Designing a Two-Helix Binder Against a HicB-Family Antitoxin

The most distinctive residue of this site is a glutamate midway along a target helix, with a second glutamate seven residues before it and a third seven residues after. This acidic row borders a greasier patch of strand and loop. The target is a type II toxin-antitoxin system HicB family antitoxin from a Chloroflexota bacterium, and the binder is an 85-residue minibinder. The structures and outcomes below are all computed; no binding has been measured.

Target sequence: MDVHDYVRLPYHIGMMRSETVDGNVGWVSWVEELEGCISQGETPAEAASMIYEAMELWIETALESGEAVPFPRPEPAHSGRFQVRLPSSLHTALVRAAEREGVSLNQYVSNSLAAASGWWEVDEGIPARVS
Starting binder sequence: HEDEEDETEEERRRRKRRELKEKLEIDILIAENDKKLIAVLERKIASGDSGDDIDVLKKKIIRLKAQLKNVEEDIAKIKAILAAD

A model of the two together, with the target as the first chain:
């Protein structure tokens, strides 16, 4: 595979707002699977453009050195399972709230996280948002 | 991240110092990548790569050099703060 083949793969691009010590605002971008592949821009659009150029360089350099280019992590089927450590009193409050609404604790927590994050499922036959 | 709730003064100083060191590491990586990108683009211009628009490459170099200057200034300021303790 050459550079053009790799850059078309679904690498995970991260981006975050950043400030200099003087308070100047910018945007940092990186490729999660490619260690040290990082760039910046004054706007999100610029940071996105610059990270693709940095990615090409990173991959080209690795290929020229005979190093393996990491593949993107497979888009994980996130299981929807994770662990959260909660204060005992919060756990009790959630159990009681779920009982009052007539739903499982799991359903109550899932609905609450969806509302808090603004997430909704965009899939045929599934509600776009649950309240 | 600047979370100052319920911290002692010593804990606050240690947290801010860690944050500055992390920022310094990120800035150094960005500067290294900016320098490499500039060198690649300058080589493309010098070789006369007929597939690329030279004006586009020159504009990219100007932007990268401005970014590099800004990040190098930030690096210098962070280093001065960390050295002052």
């Amino acid at each position: 595979m050459d550079v053009h083949d790799y850059v078309r793969l679904p690498y995970h691009i991260g981006m975050m707002r950043s400030e200099t010590v003087d308070g100047n605002v910018g945007w940092v971008s990186w490729v999660e699977e490619l260690e040290g592949c990082i760039s910046q821009g004054e706007t999100p659009a610029e940071a996105a453009s610059m990270i693709y150029e940095a990615m090409e360089l990173w991959i080209e350099t690795a290929l020229e050195s005979g190093e393996a280019v990491p593949f993107p992590r497979p888009e994980p089927a996130h299981s929807g399972r994770f662990q959260v450590r909660l204060p005992s009193s919060l756990h009790t409050a959630l159990v009681r709230a779920a009982e009052r609404e007539g739903v499982s604790l799991n359903q109550y927590v899932s609905n609450s996280l969806a509302a808090a994050s603004g997430w909704w499922e965009v899939d045929e036959g599934i509600p776009a948002r649950v309240s | 991240h600047e979370d100052e709730e319920d911290e002692t003064e010593e804990e606050r100083r240690r947290r801010k110092r860690r944050e500055l060191k992390e920022k310094l590491e990120i800035d150094i990586l960005i500067a290294e990548n900016d320098k490499k990108l500039i060198a690649v683009l300058e080589r493309k211009i010098a070789s006369g790569d007929s597939g690329d628009d030279i004006d586009v490459l020159k504009k990219k170099i100007i932007r990268l050099k401005a970014q590099l200057k800004n990040v190098e200034e930030d690096i210098a300021k962070i280093k001065a703060i960390l050295a002052a303790d």

The three glutamates are the target's Glu46, Glu53 and Glu60. In the starting model, helix 1 of the binder lays Ile26 and Ile30 on the target's Val28, with Ile30 also reaching Ile38 and Gln40, while Leu37 meets Glu53, Ala54 and Leu57. Binder Asn33 hydrogen-bonds to the backbone of Gly36. On helix 2, Lys60 pairs with Glu53, Lys77 pairs with Asp22, and Asp74 hydrogen-bonds to the backbone of Val21. This design is the first template. Each trial is compared with the current template, and a replacement joins it only if predicted binding improves.

Trial 1. The replacements are phenylalanine in place of Ile30 and histidine in place of Arg63. In the template, Ile30 rests on the target's Val28, Ile38 and Gln40, and Arg63 lightly touches Glu46 and Met50. When introduced into this binder, the pair is predicted to impair binding to the target severely, so the template stands. Neither new side chain is placed reliably, so no new contacts can be read. Phenylalanine's greater bulk may suit the strand surface poorly, but the histidine may share the blame.

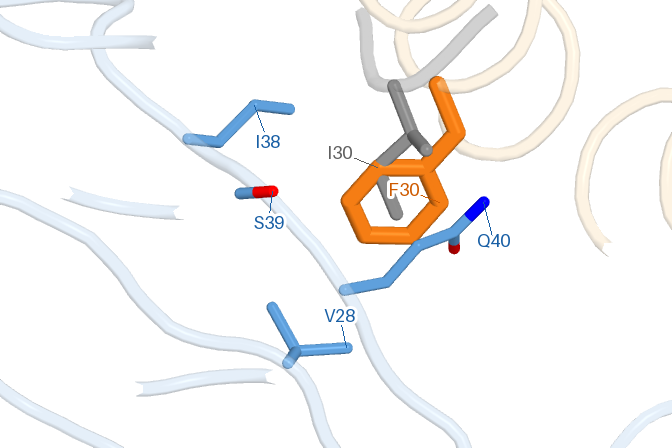
Phenylalanine in place of binder Ile30, in orange over the old side chain in gray, with target Val28, Ile38, Ser39 and Gln40 in blue. Only one of the repeated predictions is pictured each time, with dashes for its possible hydrogen bonds; the description keeps to bonds found in a majority of the models.

Trial 2. Phenylalanine in place of Leu29 is combined with glutamate in place of Arg63. Leu29 makes slight contact with the target's Ile38, and Arg63 sits lightly against Glu46 and Met50. The doubly changed design: a far worse binder, by prediction, and it is set aside. The model gives no dependable position for either residue. Glutamate near the target's Glu46 probably introduces repulsion between like charges, though the trial cannot separate the two changes.

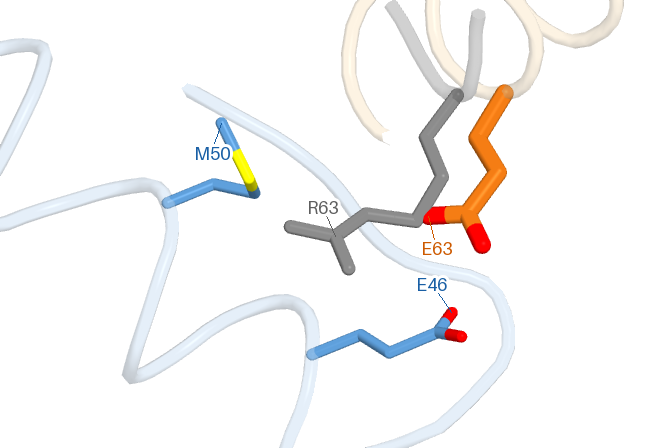
Glutamate in place of binder Arg63, near target Glu46 and Met50.

Trial 3. Glutamine in place of Leu29 is tried alone, at a residue that only grazes the target's Ile38. Think of this replacement as neutral for predicted binding; the template is kept. Glutamine makes similarly light contact with Ile38 and adds a touch to Gly36. With so little contact before or after, the change in polarity probably matters little here.

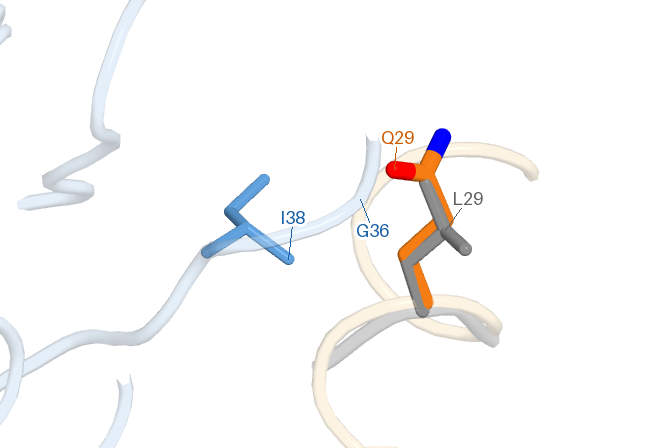
Glutamine in place of binder Leu29, with target Gly36 and Ile38.

Trial 4. Methionine takes the place of Lys60, which lies against the target's Glu53 and forms a salt bridge with it. The binder with methionine should bind the target less avidly than the template, according to the prediction, and is not carried forward. Methionine still lies against Glu53, but it has no charge with which to pair. Losing the salt bridge is the likely cause.

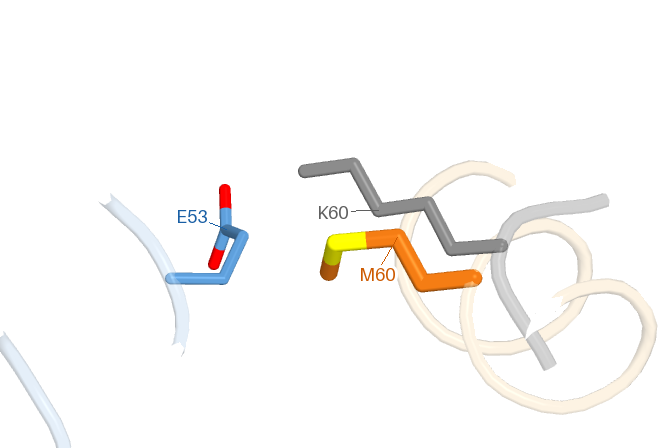
Methionine in place of binder Lys60, beside target Glu53.

Trial 5. Arginine in place of Lys36 keeps the positive charge at a position that contacts the target's Leu57. Predicted binding to the target after this replacement: unchanged, tentatively, so lysine stays. Arginine holds no lasting contact with the target. The lysine's contact with Leu57, a residue with no charge to pair with, probably contributes little.

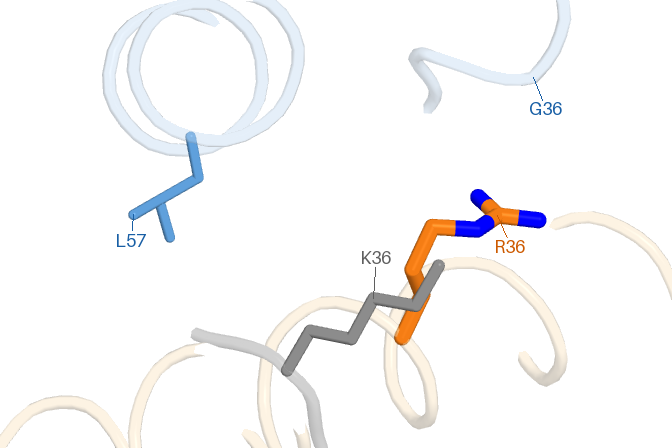
Arginine in place of binder Lys36, with target Gly36 and Leu57.

Trial 6. Glutamate in place of Lys23 reverses the charge of a residue that hydrogen-bonds to the target's Ser18. When introduced into this binder, it is predicted to impair binding to the target, and the template is unchanged. The new side chain has no trustworthy placement. Because the target's Glu19 is next to Ser18, repulsion between like charges is a reasonable inference.

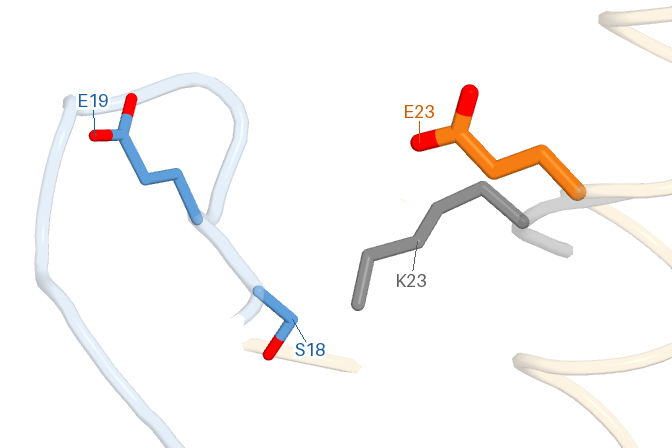
Glutamate in place of binder Lys23, near target Ser18 and Glu19.

Trial 7. Tyrosine in place of Lys23 is paired with glutamate in place of Arg63. The lysine hydrogen-bonds to the target's Ser18; the arginine brushes Glu46 and Met50. Tyrosine at 23 with glutamate at 63: a worse binder, by prediction, and neither is kept. Both side chains are modelled too uncertainly to assign contacts. The pair removes two positive charges from an interface facing several target acids, which may explain the loss without showing which replacement matters more.

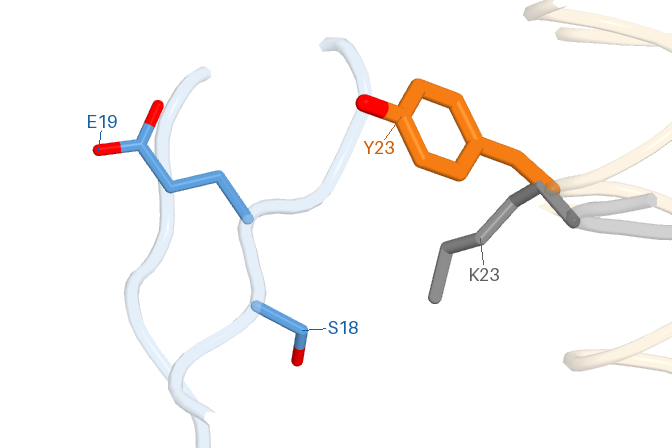
Tyrosine in place of binder Lys23, near target Ser18 and Glu19.

Trial 8. Glutamine in place of Asp74 removes a negative charge from a residue that lies against the target's Thr20 and hydrogen-bonds to the backbone of Val21. Think of it as a neutral replacement for predicted binding; aspartate remains. Glutamine keeps both interactions and also lies against Val21, while binder Lys77 loses its packing against Asp22. The side chain here probably needs to be polar more than it needs to be charged.

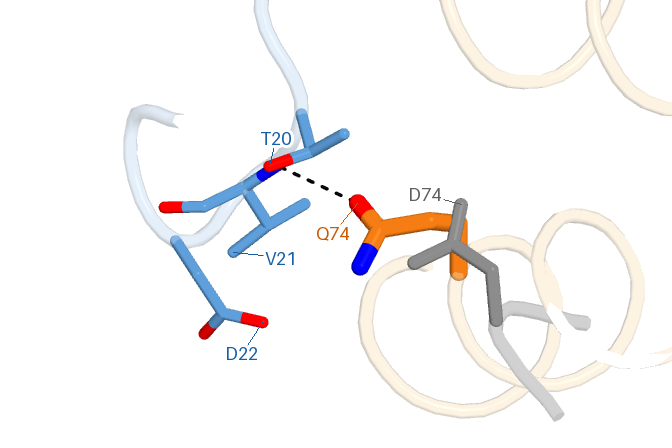
Glutamine in place of binder Asp74, with target Thr20, Val21 and Asp22.

Trial 9. Tyrosine in place of Leu29 puts a large aromatic ring where leucine has only slight contact with the target's Ile38. The binder with tyrosine should bind the target less avidly than the template, by prediction, and it is not adopted. Tyrosine actually settles more firmly against Ile38, so the contacts do not explain the result. Its added bulk may carry a cost elsewhere.

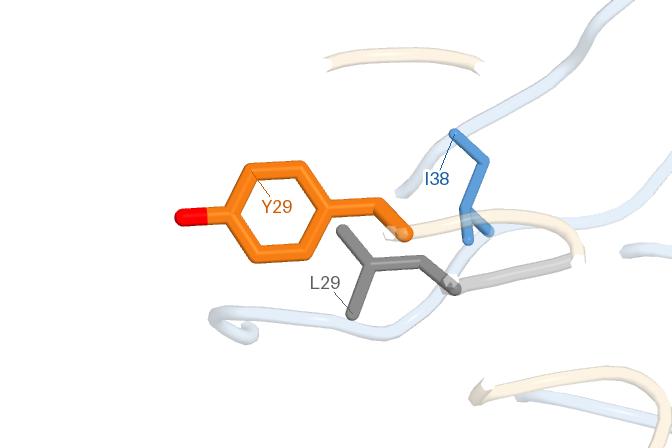
Tyrosine in place of binder Leu29, against target Ile38.

Trial 10. Tryptophan in place of Ile26 comes with proline in place of Asp74. Ile26 covers the target's Val28; Asp74 meets Thr20 and hydrogen-bonds to the backbone of Val21. Predicted binding to the target after both replacements: greatly reduced, tentatively, and the template stands. Neither residue can be located with confidence. Proline's side chain cannot supply the lost hydrogen bond, a likely contributor, but tryptophan's effect is not isolated.

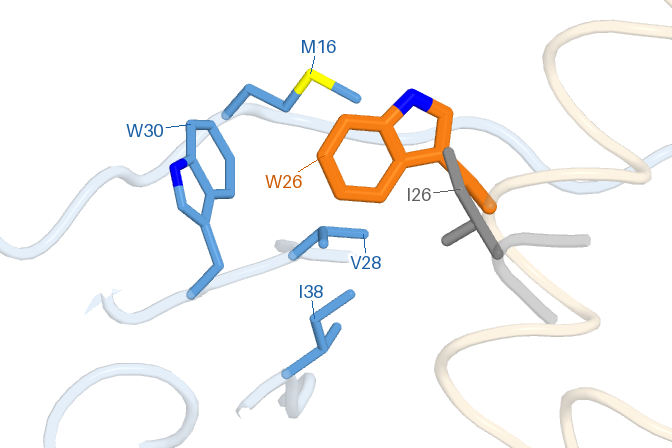
Tryptophan in place of binder Ile26, near target Met16, Val28, Trp30 and Ile38.

Trial 11. Leucine in place of Ile30 is a change of shape between two greasy side chains of equal size. The isoleucine covers the target's Val28, Ile38 and Gln40. When introduced into this binder, leucine is predicted to improve binding to the target, and it enters the template. It keeps all three contacts and adds Ser39. That slightly wider nonpolar coverage is the likely benefit.

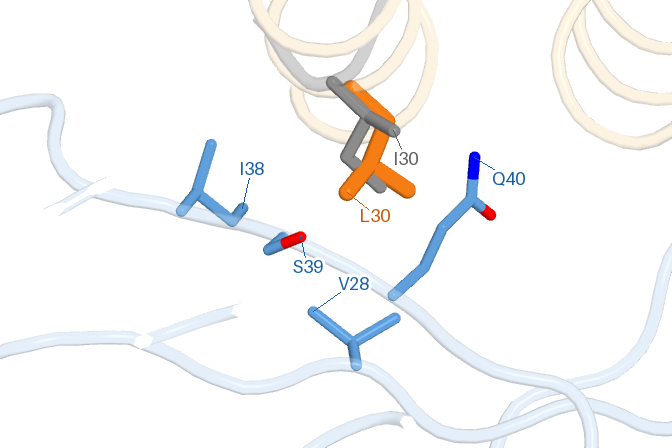
Leucine in place of binder Ile30, over target Val28, Ile38, Ser39 and Gln40.

Trial 12. Asparagine in place of Leu37 is joined by tyrosine in place of Leu41. In the current template, Leu37 lies against the target's Glu53, and Leu41 has no lasting contact. Asparagine at 37 with tyrosine at 41: a better binder, by prediction, and both are carried forward. Both new side chains meet the target's Leu57. Binder Leu29 gains contact with Ile38, while Val40 gives up Leu57. Tyrosine's large ring may help cover Leu57, but the pair's benefit cannot be divided.

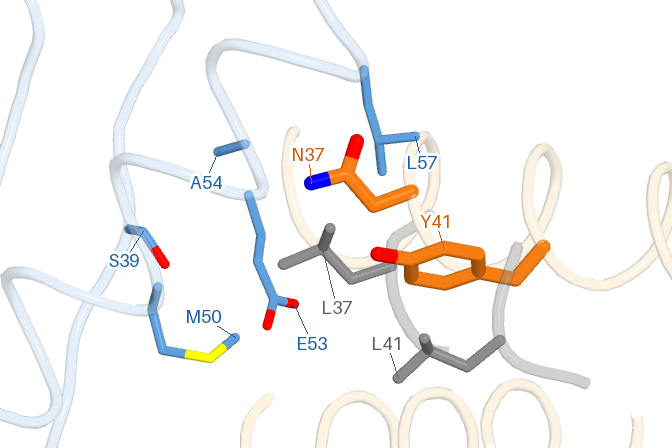
Asparagine in place of binder Leu37 and tyrosine in place of Leu41, with target Ser39, Met50, Glu53, Ala54 and Leu57.

Trial 13. Glutamate in place of Leu30 is combined with leucine in place of Ile81. Leu30 now lies on the target's Ile38, Ser39 and Gln40, and Ile81 on Val21. Think of the pair as a severe downgrade to predicted binding; the template is retained. Glutamate keeps only Gln40, and neighboring Leu29 loses Ile38, while the new leucine still covers Val21. A charge placed over a greasy surface is the probable fault, though the replacements are not tested separately.

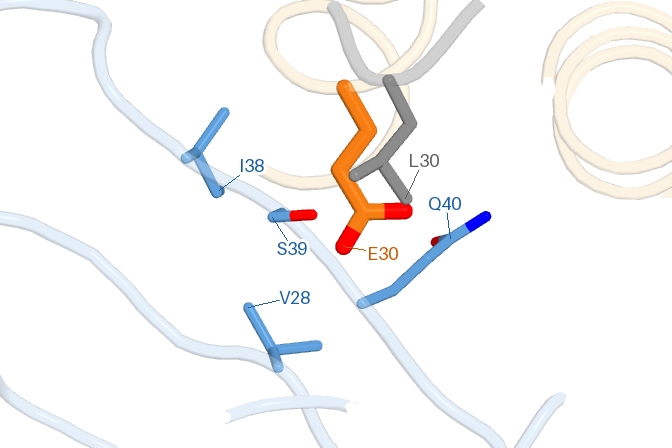
Glutamate in place of binder Leu30, near target Val28, Ile38, Ser39 and Gln40.

Trial 14. Histidine in place of Lys44 accompanies serine in place of Gln67. The lysine forms a salt bridge with the target's Glu60, and the glutamine lightly touches Gln40 and Met50. The binder with both should bind the target as avidly as the template, by prediction, so neither is adopted. Histidine hydrogen-bonds to Glu60 and serine to Gln40. Polar contact survives at both places, which may be why little changes.

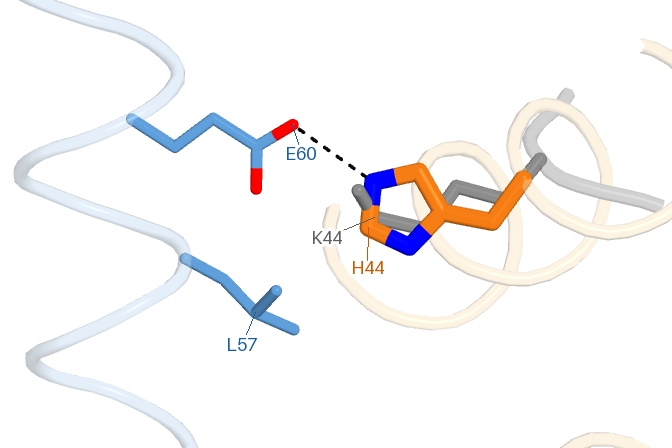
Histidine in place of binder Lys44, with target Leu57 and Glu60.

Trial 15. Leucine in place of Lys23 is tried with isoleucine in place of Leu64. The lysine lightly touches the target's Ser18, Glu19 and Thr20; Leu64 grazes Met50. Predicted binding to the target after the two replacements: reduced, tentatively, and the template stands. The new leucine lies against Thr20, but isoleucine has no lasting contact. Losing a positive charge beside Glu19 may matter, although the second change clouds the inference.

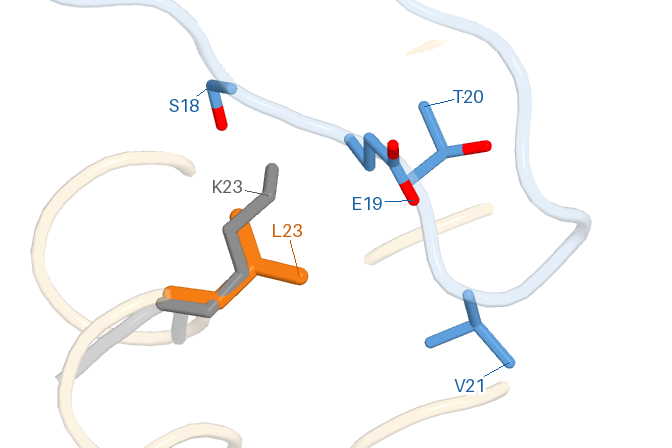
Leucine in place of binder Lys23, near target Ser18, Glu19, Thr20 and Val21.

Trial 16. Phenylalanine in place of Leu64 and leucine in place of Gln67 enlarge the greasy surface of helix 2. The old residues only skim the target, Leu64 at Met50 and Gln67 at Gln40 and Met50. When introduced into this binder, the pair is predicted to impair binding to the target, and it is dropped. Yet phenylalanine covers Met50, leucine covers Gln40, and binder Lys23 and Asp34 gain hydrogen bonds to the backbone of Glu19 and to Gln40. The contacts leave this loss unexplained.

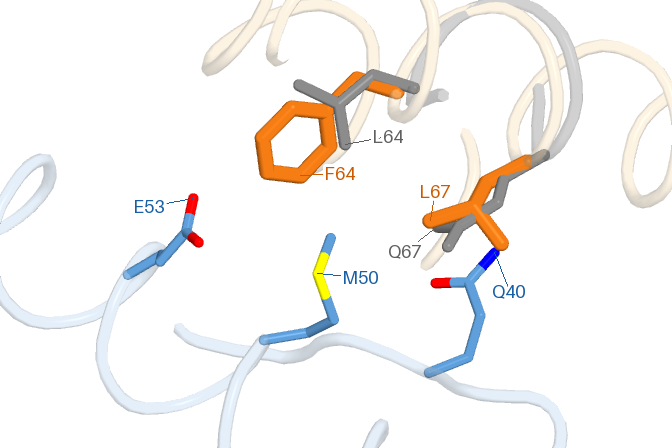
Leucine in place of binder Gln67 and phenylalanine in place of Leu64, with target Gln40, Met50 and Glu53.

Trial 17. Valine in place of Asp74 removes all polarity from the side chain that meets the target's Thr20 and hydrogen-bonds to the backbone of Val21. Valine at 74: a far worse binder, by prediction, and aspartate stays. Only a faint touch on Val21 remains. Binder Lys23, Arg63 and Gln67 gain contacts with Thr20, Glu53 and Gln40, without rescuing the prediction. Valine's side chain cannot hydrogen-bond, which probably accounts for much of the loss.

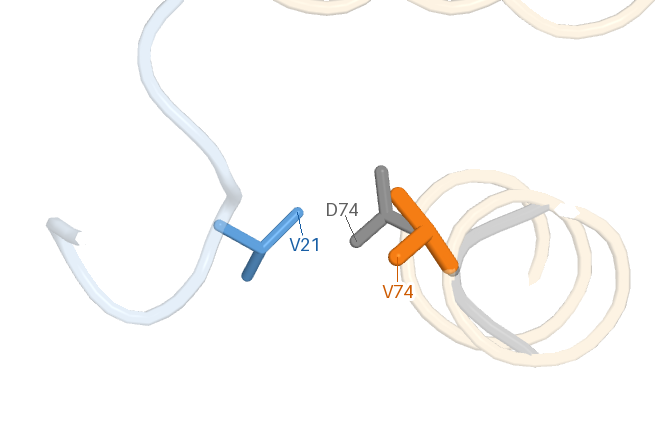
Valine in place of binder Asp74, with the old binder laid onto the new pose and target Val21 shown.

Trial 18. Lysine in place of Arg63 is paired with glutamate in place of Asp74, so both charges are preserved. The arginine forms a salt bridge with the target's Glu46 and lies on Met50; the aspartate meets Thr20 and hydrogen-bonds to the backbone of Val21. Think of the pair as an upgrade to predicted binding; both join the template. Lysine keeps the salt bridge but leaves Met50. Glutamate keeps the aspartate's interactions and adds contact with Val21, while binder Lys77 and Ile78 lose packing on Asp22 and Val21. Glutamate's longer side chain may help, but the trial does not isolate it.

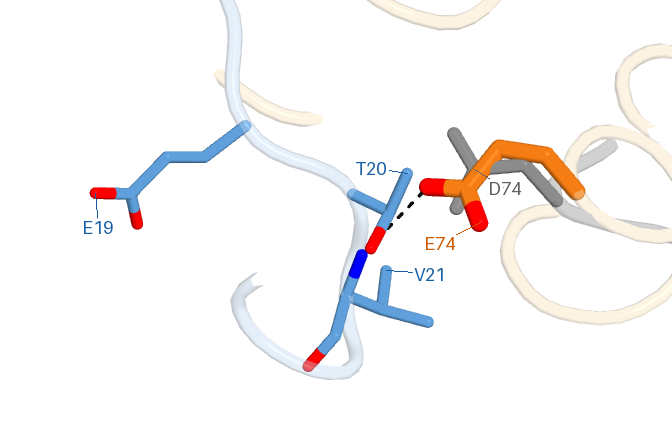
Glutamate in place of binder Asp74, with target Glu19, Thr20 and Val21.

The best design overall is the template after this last trial. It carries Leu30, Asn37, Tyr41, Lys63 and Glu74, and is predicted to bind far better than the starting design.

Final binder sequence: HEDEEDETEEERRRRKRRELKEKLEIDILLAENDKKNIAVYERKIASGDSGDDIDVLKKKIIKLKAQLKNVEEEIAKIKAILAAD

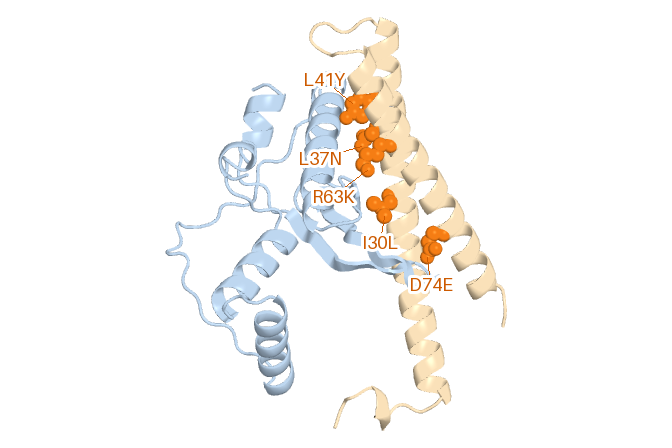
The whole final complex, with the target in pale blue, the binder in pale orange, and the side chains that differ from the start as orange spheres.

What this target wants from a binder, as far as the predictions show, is a greasy center with well-placed charges around it. Over the target's Val28, Ile38 and Ser39, they favor medium-sized nonpolar side chains at binder positions 26 and 30. Leucine at 30 improves on isoleucine by itself, whereas phenylalanine or glutamate there, and tryptophan at 26, fail only in combinations. At 29, glutamine is tolerated in the starting design, but tyrosine alone is unfavorable.

Along the acidic row, the predictions favor positive side chains: Lys60 for Glu53, Lys63 for Glu46 and Lys44 for Glu60. Removing the charge at 60 is harmful by itself. Glutamate at 63 appears only in losing pairs, and histidine at 44 is tolerated alongside another change. Lysine also looks preferable at 23, where glutamate alone is worse.

Near the target's Val21, position 74 needs a polar side chain that can hydrogen-bond to the backbone. Glutamine matches aspartate, valine is strongly disfavored, and glutamate belongs to an improving pair. Asparagine at 37 and tyrosine at 41 are best kept together around Leu57, since neither is tested alone. Above all, added contact is no guarantee: tyrosine at 29 and the greasy pair at 64 and 67 touch more of the target, yet are predicted to bind it less well.